The target was a type II toxin-antitoxin system YafQ family toxin from Parasutterella.

Target sequence: MKVKISPSFKKDLKKARKSGRSIGHLEEVINQIQNGCLDPKWKDHPLVGHWVPHRELHLASDFLLVYRIEAGAIVLSRLGSHSELFNKVKR

Starting antibody Fv, numbered sequentially along each chain: VH: QVQLVQSGAEVKKPGASVKVSCKGSGYTFTDDYIHWVRQAPGQRLEWIGEIDPDDGETYYNQKFKGRVTLTVDISASTAYMELSSLRSEDTAVYYCARGNFADSLLLTLDVWGQGTLVTVSS VL: DVVMTQSPLSLPVTPGEPASISCRSSQSLYNSFGVTYLNWYLQKPGQSPQLLIYGASNRFSGVPDRFSGSGSGTDFTLKISRVEAEDVGVYYCMQNRPKTATFGQGTKVEIK

Predicted complex (target, then binder):
């Protein structure tokens, strides 16, 4: 399964790098999704509303991955804290 | 394709400043970092610093102790490196390079400019 | 500061033979989940550096499969399975932890 990253995900990666957050869990999670054995500890679940068909999982306390599966590829859409990804009005 | 094109060679006297330009093309300039690296004759590559063109944020090698300033002009897709209080040991080829996330989500210097020779002599 | 040390500094090789270059860092470049902040670059005579290997072991696009990287933590190796004339130049390892970068001294590979 191929991995694609969006322009917004690239910006989110820059921000995570600048804040010193570890992205190591991200690689582990991507490997698990590719192999079809995502560990329940990541609390993976679907998002609703305009986010459909995206999913969200927790890389750490308040550090989230938003992604979707599209045409046999993993599309990484967003990365960050709950407040960074979901403003108070758009949930 | 993706290119970084640098300004031409410069000859400077000790104590002067130099400003080297780096124009990016073939990609969205604000998506990726610009790094600056120099190489004195016969010496290793030496990292100078990085700038994110999207927000202007910079990180510098401590060795340069505030003598270097990295800036960007987004409208011209051009990055600049200014080095002040030049000394003879600043004689080097100065490179810009694009800092991009590779397939493994690691930052790499995947595209380099052609280099700009700066000669500092009396 | 992270210090990067390469060995050997000069490597004369016979075409068709293997070559091996070591790189050591003064600090671990490995984060808790296997992300490794180590890259390899080649600078051919008269050219700008070019990326060969990223994340210690991943070949960059267009790099021939005779190049391979390995290692973890502080000890890293670049191997060329069969050296060709076009492979001459100076090879640099580079650490690229967030907010910082450091190159090794370089290893000059040249044909005997």
């Amino acid at each position: 399964m191929k991995v694609k990253i969006s322009p917004s995900f690239k910006k989110d990666l820059k921000k995570a790098r600048k804040s010193g957050r570890s992205i190591g869990h991200l690689e582990e999670v991507i490997n698990q999704i590719q192999n079809g054995c995502l560990d329940p500890k990541w609390k993976d679940h679907p998002l609703v509303g305009h986010w459909v068909p995206h999913r969200e999982l927790h890389l750490a306390s308040d550090f989230l991955l938003v992604y979707r599966i599209e045409a046999g590829a993993i599309v990484l859409s967003r990365l960050g804290s709950h407040s960074e990804l979901f403003n108070k009005v758009k949930r | 394709q993706v290119q970084l094109v640098q300004s031409g060679a410069e000859v400077k006297k000790p104590g002067a400043s130099v400003k080297v330009s780096c124009k990016g093309s073939g990609y969205t300039f604000t998506d990726d970092y610009i790094h600056w690296v120099r190489q004195a004759p016969g010496q290793r590559l030496e990292w100078i610093g990085e700038i994110d063109p999207d927000d202007g944020e910079t990180y510098y090698n401590q060795k340069f102790k505030g003598r270097v300033t990295l800036t960007v002009d987004i409208s011209a897709s051009t990055a600049y490196m200014e080095l002040s209080s030049l000394r003879s040991e600043d004689t080097a080829v100065y490179y810009c390079a694009r800092g991009n996330f590779a397939d493994s989500l690691l930052l790499t210097l995947d595209v380099w400019g052609q280099g700009t020779l700066v000669t500092v002599s009396s | 500061d992270v210090v990067m040390t390469q060995s050997p500094l000069s490597l004369p090789v016979t075409p068709g033979e293997p070559a091996s270059i070591s790189c050591r860092s003064s600090q671990s470049l490995y984060n808790s989940f296997g992300v490794t902040y180590l890259n390899w670059y080649l600078q051919k005579p008269g050219q700008s550096p070019q990326l060969l290997i990223y994340g210690a072991s991943n070949r960059f696009s267009g790099v021939p499969d005779r190049f391979s990287g390995s290692g973890s933590g502080t000890d890293f190796t670049l191997k060329i399975s069969r050296v060709e004339a076009e492979d001459v130049g100076v090879y640099y390892c580079m650490q690229n932890r967030p907010k910082t970068a450091t190159f090794g001294q370089g290893t000059k590979v040249e044909i005997k």

Nothing was measured in the lab; all structures and effects on binding were computed.

## Variant 1

VH N100Y replaced a CDR-H3 asparagine that hydrogen-bonded to target K10. Predicted binding fell relative to the template, meaning the best design so far, here the starting Fv. The variant could not be placed reliably on the target, but tyrosine may have been too large to preserve that bond.

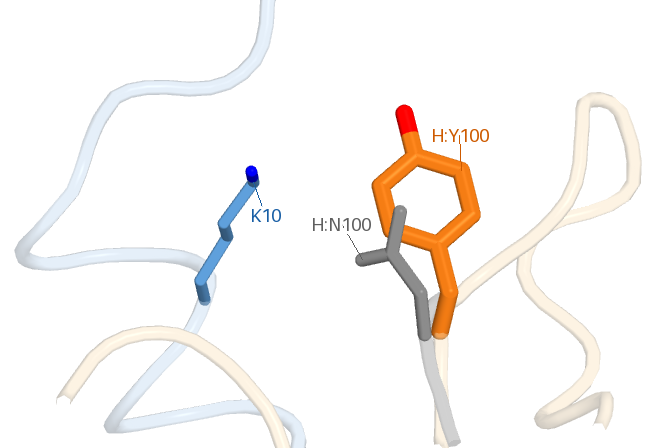
VH N100Y beside target K10, with the old side chain gray, the new one orange and the target blue. In every panel, a dashed line is a polar contact in that particular model; the text follows the consensus of the predictions, so the two can differ.

## Variant 2

VH T30D, D55Q, E57Q and F101Q came together. VH T30 had made a backbone hydrogen bond to target K14, both acids had paired with target K18, and the phenylalanine had rested against target L13 and K14. Afterward, the binder was predicted to hold on more loosely than the template. No dependable structure emerged; losing either the charges or the ring could have been responsible.

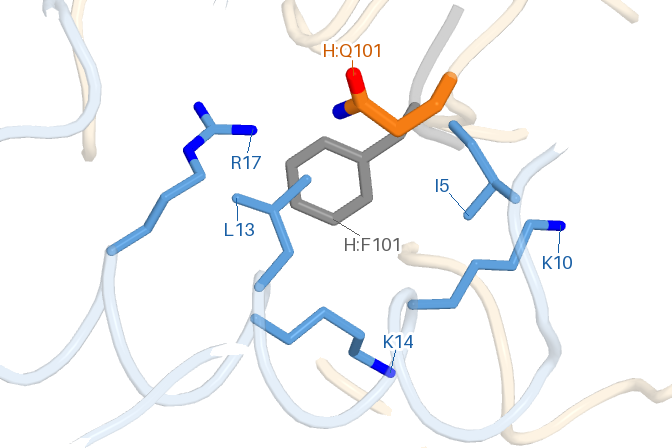
VH F101Q among target K10, L13, K14 and R17.

## Variant 3

VH L107E put an acid where leucine had grazed target R17. The mutation was predicted to be detrimental to binding. Its geometry remained uncertain, but a nearby arginine was apparently not enough to make a new negative charge pay.

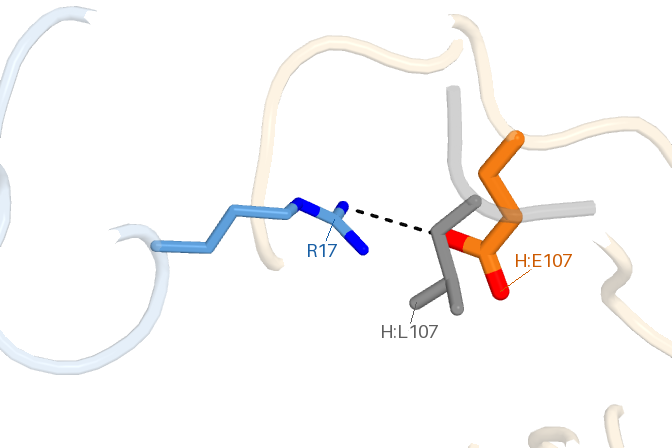
VH L107E beside target R17.

## Variant 4

VH D54L and F101A were combined with VL F33L and V35A. In that order, the old residues had brushed target K11 and K14, covered target L13 and K14, lain against target G24, H25 and E28, and met target E27. Computed binding dropped against the template. No trustworthy arrangement was found, though shrinking three hydrophobic side chains plausibly cost packing.

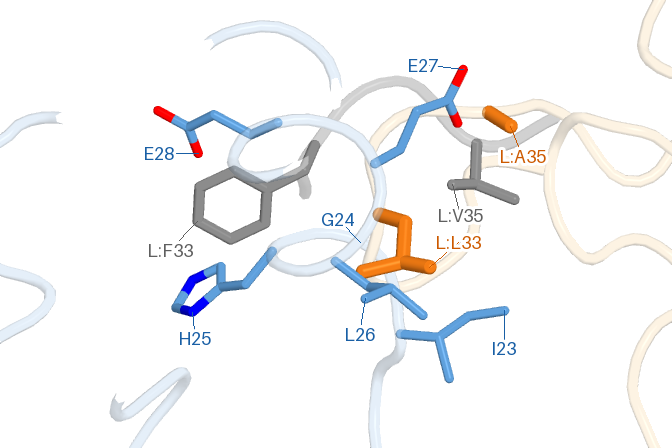
VL F33L and V35A, overlaid on the template's pose, near target G24, H25, E27 and E28.

## Variant 5

VH D54W changed a CDR-H2 aspartate in faint contact with target K11 and K14. The resulting binder was expected to grip less tightly than the template, which remained the starting Fv. Its placement was unresolved. Both variants lacking this aspartate fared worse, perhaps because it attracted the lysines even without a salt bridge.

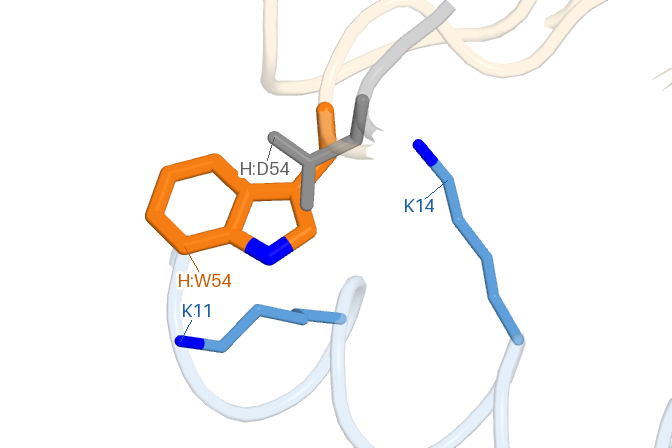
VH D54W near target K11 and K14.

## Variant 6

VH L105G removed a CDR-H3 side chain that sat against target I5 and L26. The mutation was predicted to be highly beneficial for binding, and this variant became the template.

Glycine only skimmed target L13, I23 and L26, but packing appeared elsewhere: VH D103 against target V3, VH S104 against target E27, and VL F33 against target S22. VH D52 lost its packing with target K18. Glycine's small size and backbone freedom may have let the loop settle closer, so a residue that makes contacts can still be in its neighbors' way.

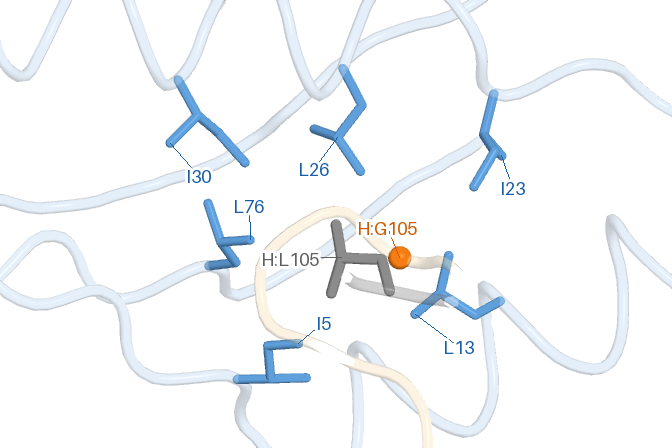
VH L105G among target I5, L13, I23 and L26.

## Variant 7

VH S104N altered the adjacent serine, which leaned on target E27. Predicted binding rose over the template, and the mutation was kept. Asparagine retained the packing and added a hydrogen bond to target E27, probably because its longer side chain brought a donor within reach.

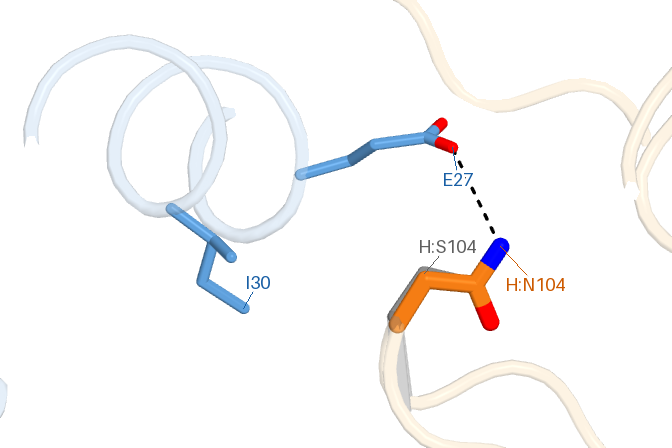
VH S104N near target E27 and I30.

## Variant 8

VL S32R changed a CDR-L1 serine with no lasting target contact. The modelled binder held on about as tightly as the template, which was retained. Arginine found no stable partner either, likely explaining the indifference.

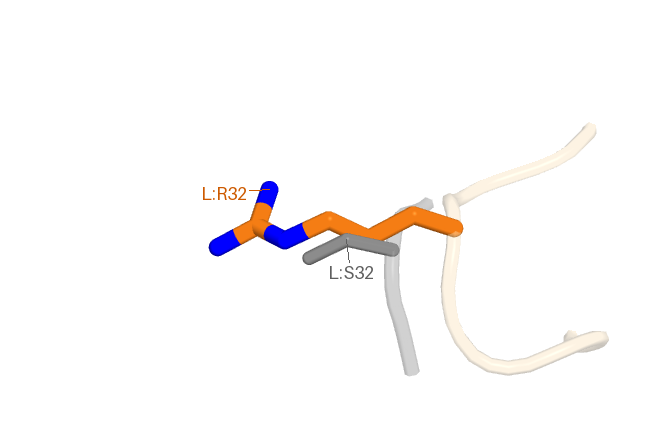
VL S32R, with no target residue close enough to draw.

## Variant 9

VH N100D and A102S accompanied VL V35I and K99R. The original residues had, respectively, hydrogen-bonded to target K10, grazed target I5, rested on target G24, and brushed target R17 and K18. The set was predicted to be strongly detrimental and was dropped.

VH D100 formed a salt bridge with target K10, VL I35 covered target I23 and G24, and the other two contacts stayed faint. These reasonable-looking interactions did not explain the large loss.

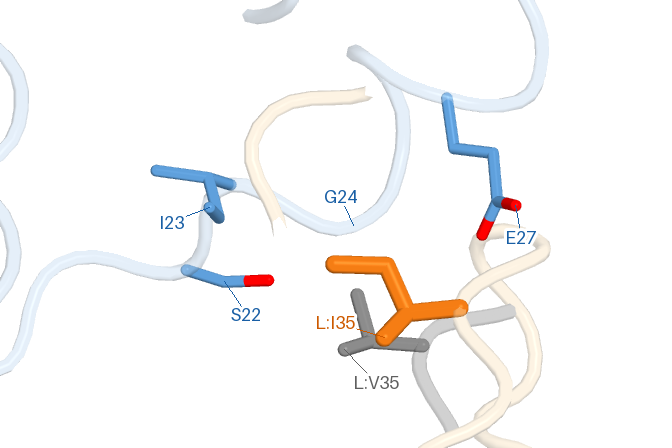
VL V35I near target S22, I23, G24 and E27.

## Variant 10

VH D31E was joined by VL Y30V, S32R and K99R. VH D31 had made a backbone hydrogen bond to target K14, VL K99 had lightly touched target R17 and K18, and the other two had lacked steady contacts. Computed binding went up, and all four mutations entered the template.

VH E31 kept the backbone bond, packed against target P7 and formed a salt bridge with target K10. VL R99 hydrogen-bonded to the backbone of target K18, while VL V30 and R32 stayed unengaged. Packing was lost between VH F101 and target R17, and between VL V35 and target G24. Glutamate's extra reach may have helped, but it was not tested alone.

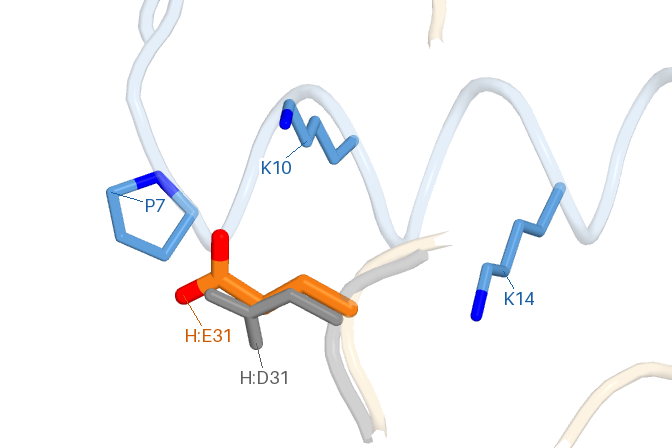
VH D31E with target P7, K10 and K14.

## Variant 11

VL R99K restored lysine where arginine had bonded to the backbone of target K18. The predicted hold was about as tight as the template's, so arginine stayed. Lysine made only glancing contact with target R17 and K18, suggesting that the lost bond had contributed little to the previous gain.

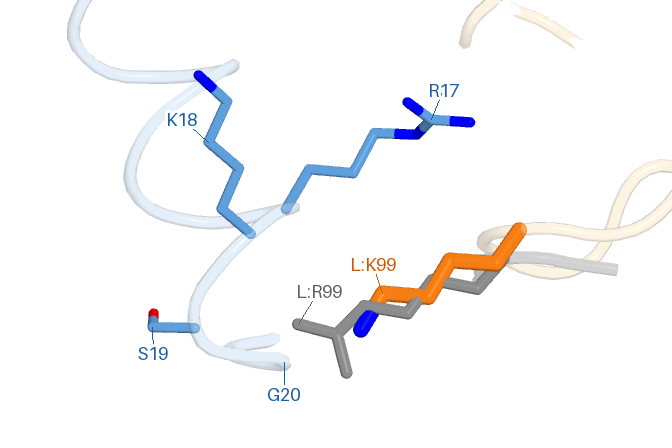
VL R99K near target R17 and K18.

## Variant 12

VH T30S, D32P and A102F came with VL F33N. The old residues had supplied, in order, a backbone hydrogen bond to target K14, a salt bridge with target K10, a light touch on target I5, and packing across target S22, G24 and H25. The combination was predicted to harm binding severely and was discarded. No reliable complex was obtained. Proline removed a charge and may have distorted CDR-H1, but the blame could not be assigned.

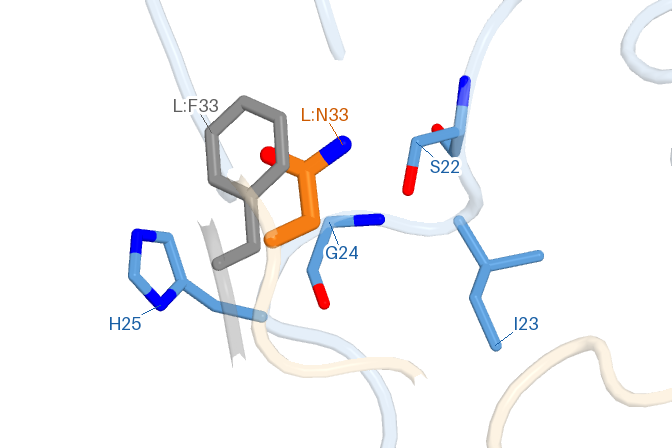
VL F33N, overlaid on the template's pose, near target S22, G24 and H25.

## Variant 13

VL Y37D replaced a tyrosine that just reached target S22. Predicted binding was flat, and the template stood.

Aspartate made no persistent contact. VH D52 gained packing with target K18, and VL R99 with target R17, which brought like charges close. Three contacts disappeared: the VH Y33 hydrogen bond to target R17, the VH E57 salt bridge with target K18, and VL V35 packing against target I23. These shifts may have balanced out or mattered little.

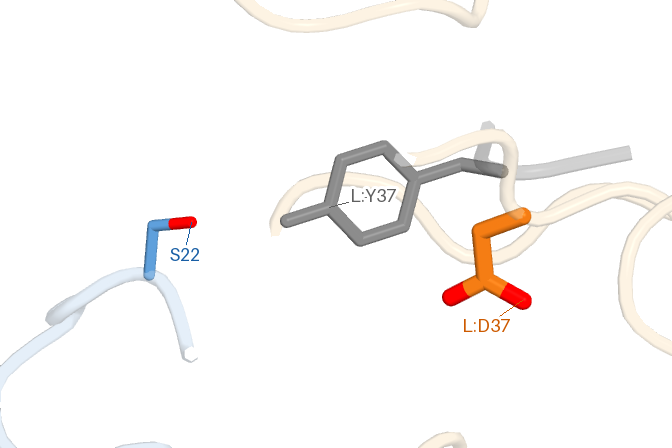
VL Y37D beside target S22.

## Variant 14

VH D55Y and L107V were paired with VL Y37L and R99F. VH D55 had formed a salt bridge with target K18, whose backbone bonded to VL R99; VH L107 and VL Y37 had grazed target R17 and S22, respectively. The binder was then expected to hold on more loosely than the template and was set aside.

VH Y55 and VL L37 lacked steady partners. VH V107, VH F101 and VL F99 packed against target R17, the last also against target K18. VL N31 lost its hydrogen bond to target S22, and VL V35 its packing with target I23. The added nonpolar contact seemingly could not repay the lost interactions.

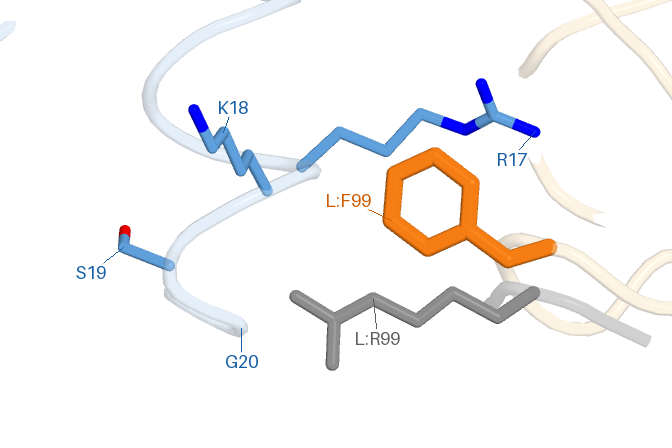
VL R99F near target R17 and K18.

## Variant 15

VH Y33T removed a tyrosine that lay against target K14 and R17 and hydrogen-bonded to the latter. The mutation was predicted to be detrimental and was not kept. Threonine scarcely reached target K14. VH D52 gained packing with target K18, but VH E31 lost its salt bridge to target K10, and VL V35 its packing with target I23. Since variant 13 had tolerated losing the hydrogen bond, the ring probably mattered more.

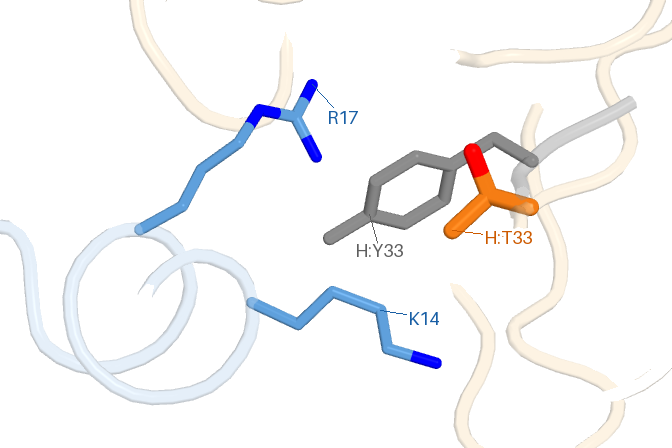
VH Y33T beside target K14 and R17.

## Variant 16

VL F33T replaced the ring spanning target S22, G24 and H25. Computed binding was level with the template, which stayed unchanged. Threonine hydrogen-bonded to target S22, and both it and VL V35 packed against target G24, plausibly compensating for the ring.

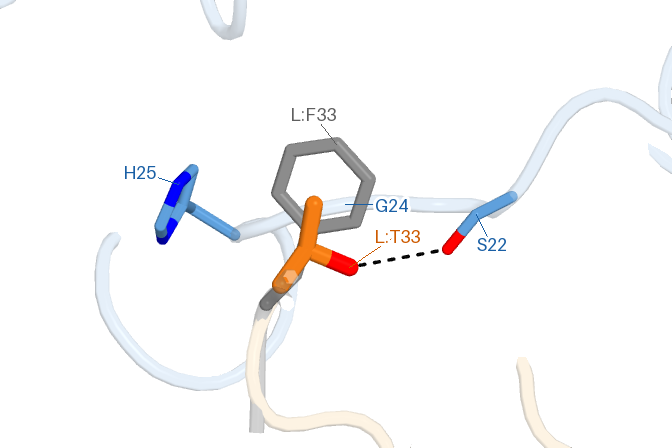
VL F33T with target S22, G24 and H25.

## Variant 17

VH N104H exchanged the asparagine that packed against and hydrogen-bonded to target E27. Afterward, the modelled grip was looser than the template's, and the mutation was dropped. Histidine contacted target E27 and I30 but made no hydrogen bond. Serine had also lacked it, suggesting that this bond was asparagine's advantage.

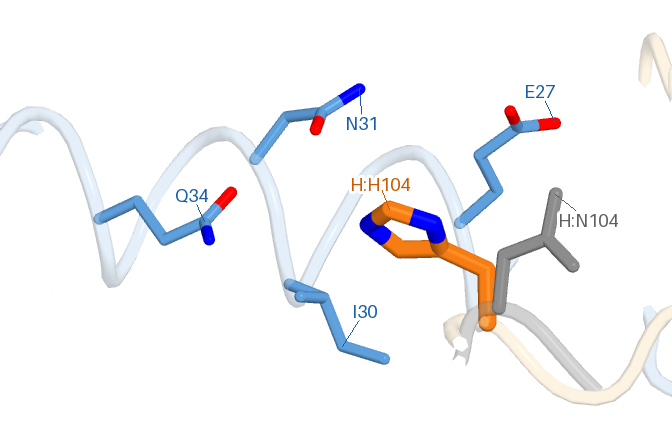
VH N104H near target E27 and I30.

## The resulting design

The best design was variant 10, carrying VH D31E, S104N and L105G with VL Y30V, S32R and K99R. Its predicted binding was far better than the starting Fv's, and its interface was modelled with confidence.

Final sequence: VH: QVQLVQSGAEVKKPGASVKVSCKGSGYTFTEDYIHWVRQAPGQRLEWIGEIDPDDGETYYNQKFKGRVTLTVDISASTAYMELSSLRSEDTAVYYCARGNFADNGLLTLDVWGQGTLVTVSS VL: DVVMTQSPLSLPVTPGEPASISCRSSQSLVNRFGVTYLNWYLQKPGQSPQLLIYGASNRFSGVPDRFSGSGSGTDFTLKISRVEAEDVGVYYCMQNRPRTATFGQGTKVEIK

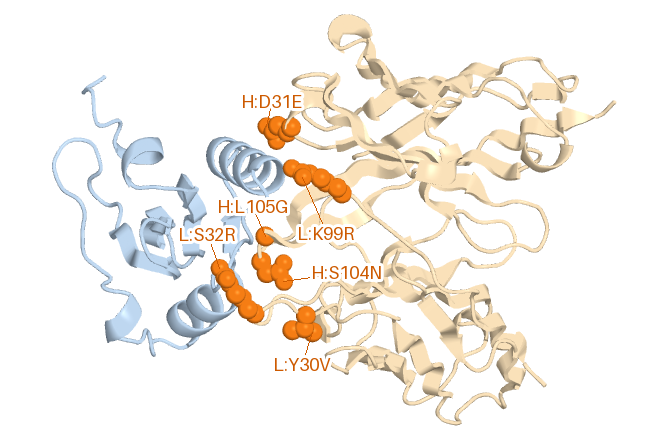
The final complex, with the target pale blue, the binder pale orange and the mutated side chains as orange spheres.

The predictions favored acidic side chains facing the target's basic helix: VH E31 and D32 for target K10, VH E50 for target R17, VH D52 for target K14 and K18, and VH D55 and E57 for target K18. Alongside these, they favored aromatic packing from VH Y33 and probably VH F101, and a compact hydrogen-bonding residue at VH 100. Further along CDR-H3, they preferred glycine at VH 105 and asparagine at VH 104, bonded to target E27.

VL 32, 33, 37 and 99 tolerated the single mutations tried. The predictions argued against large aromatics at VH 54 or 100, an acid at VH 107, shrinking VH Y33, and combinations that stripped away the acids paired with the target's lysines.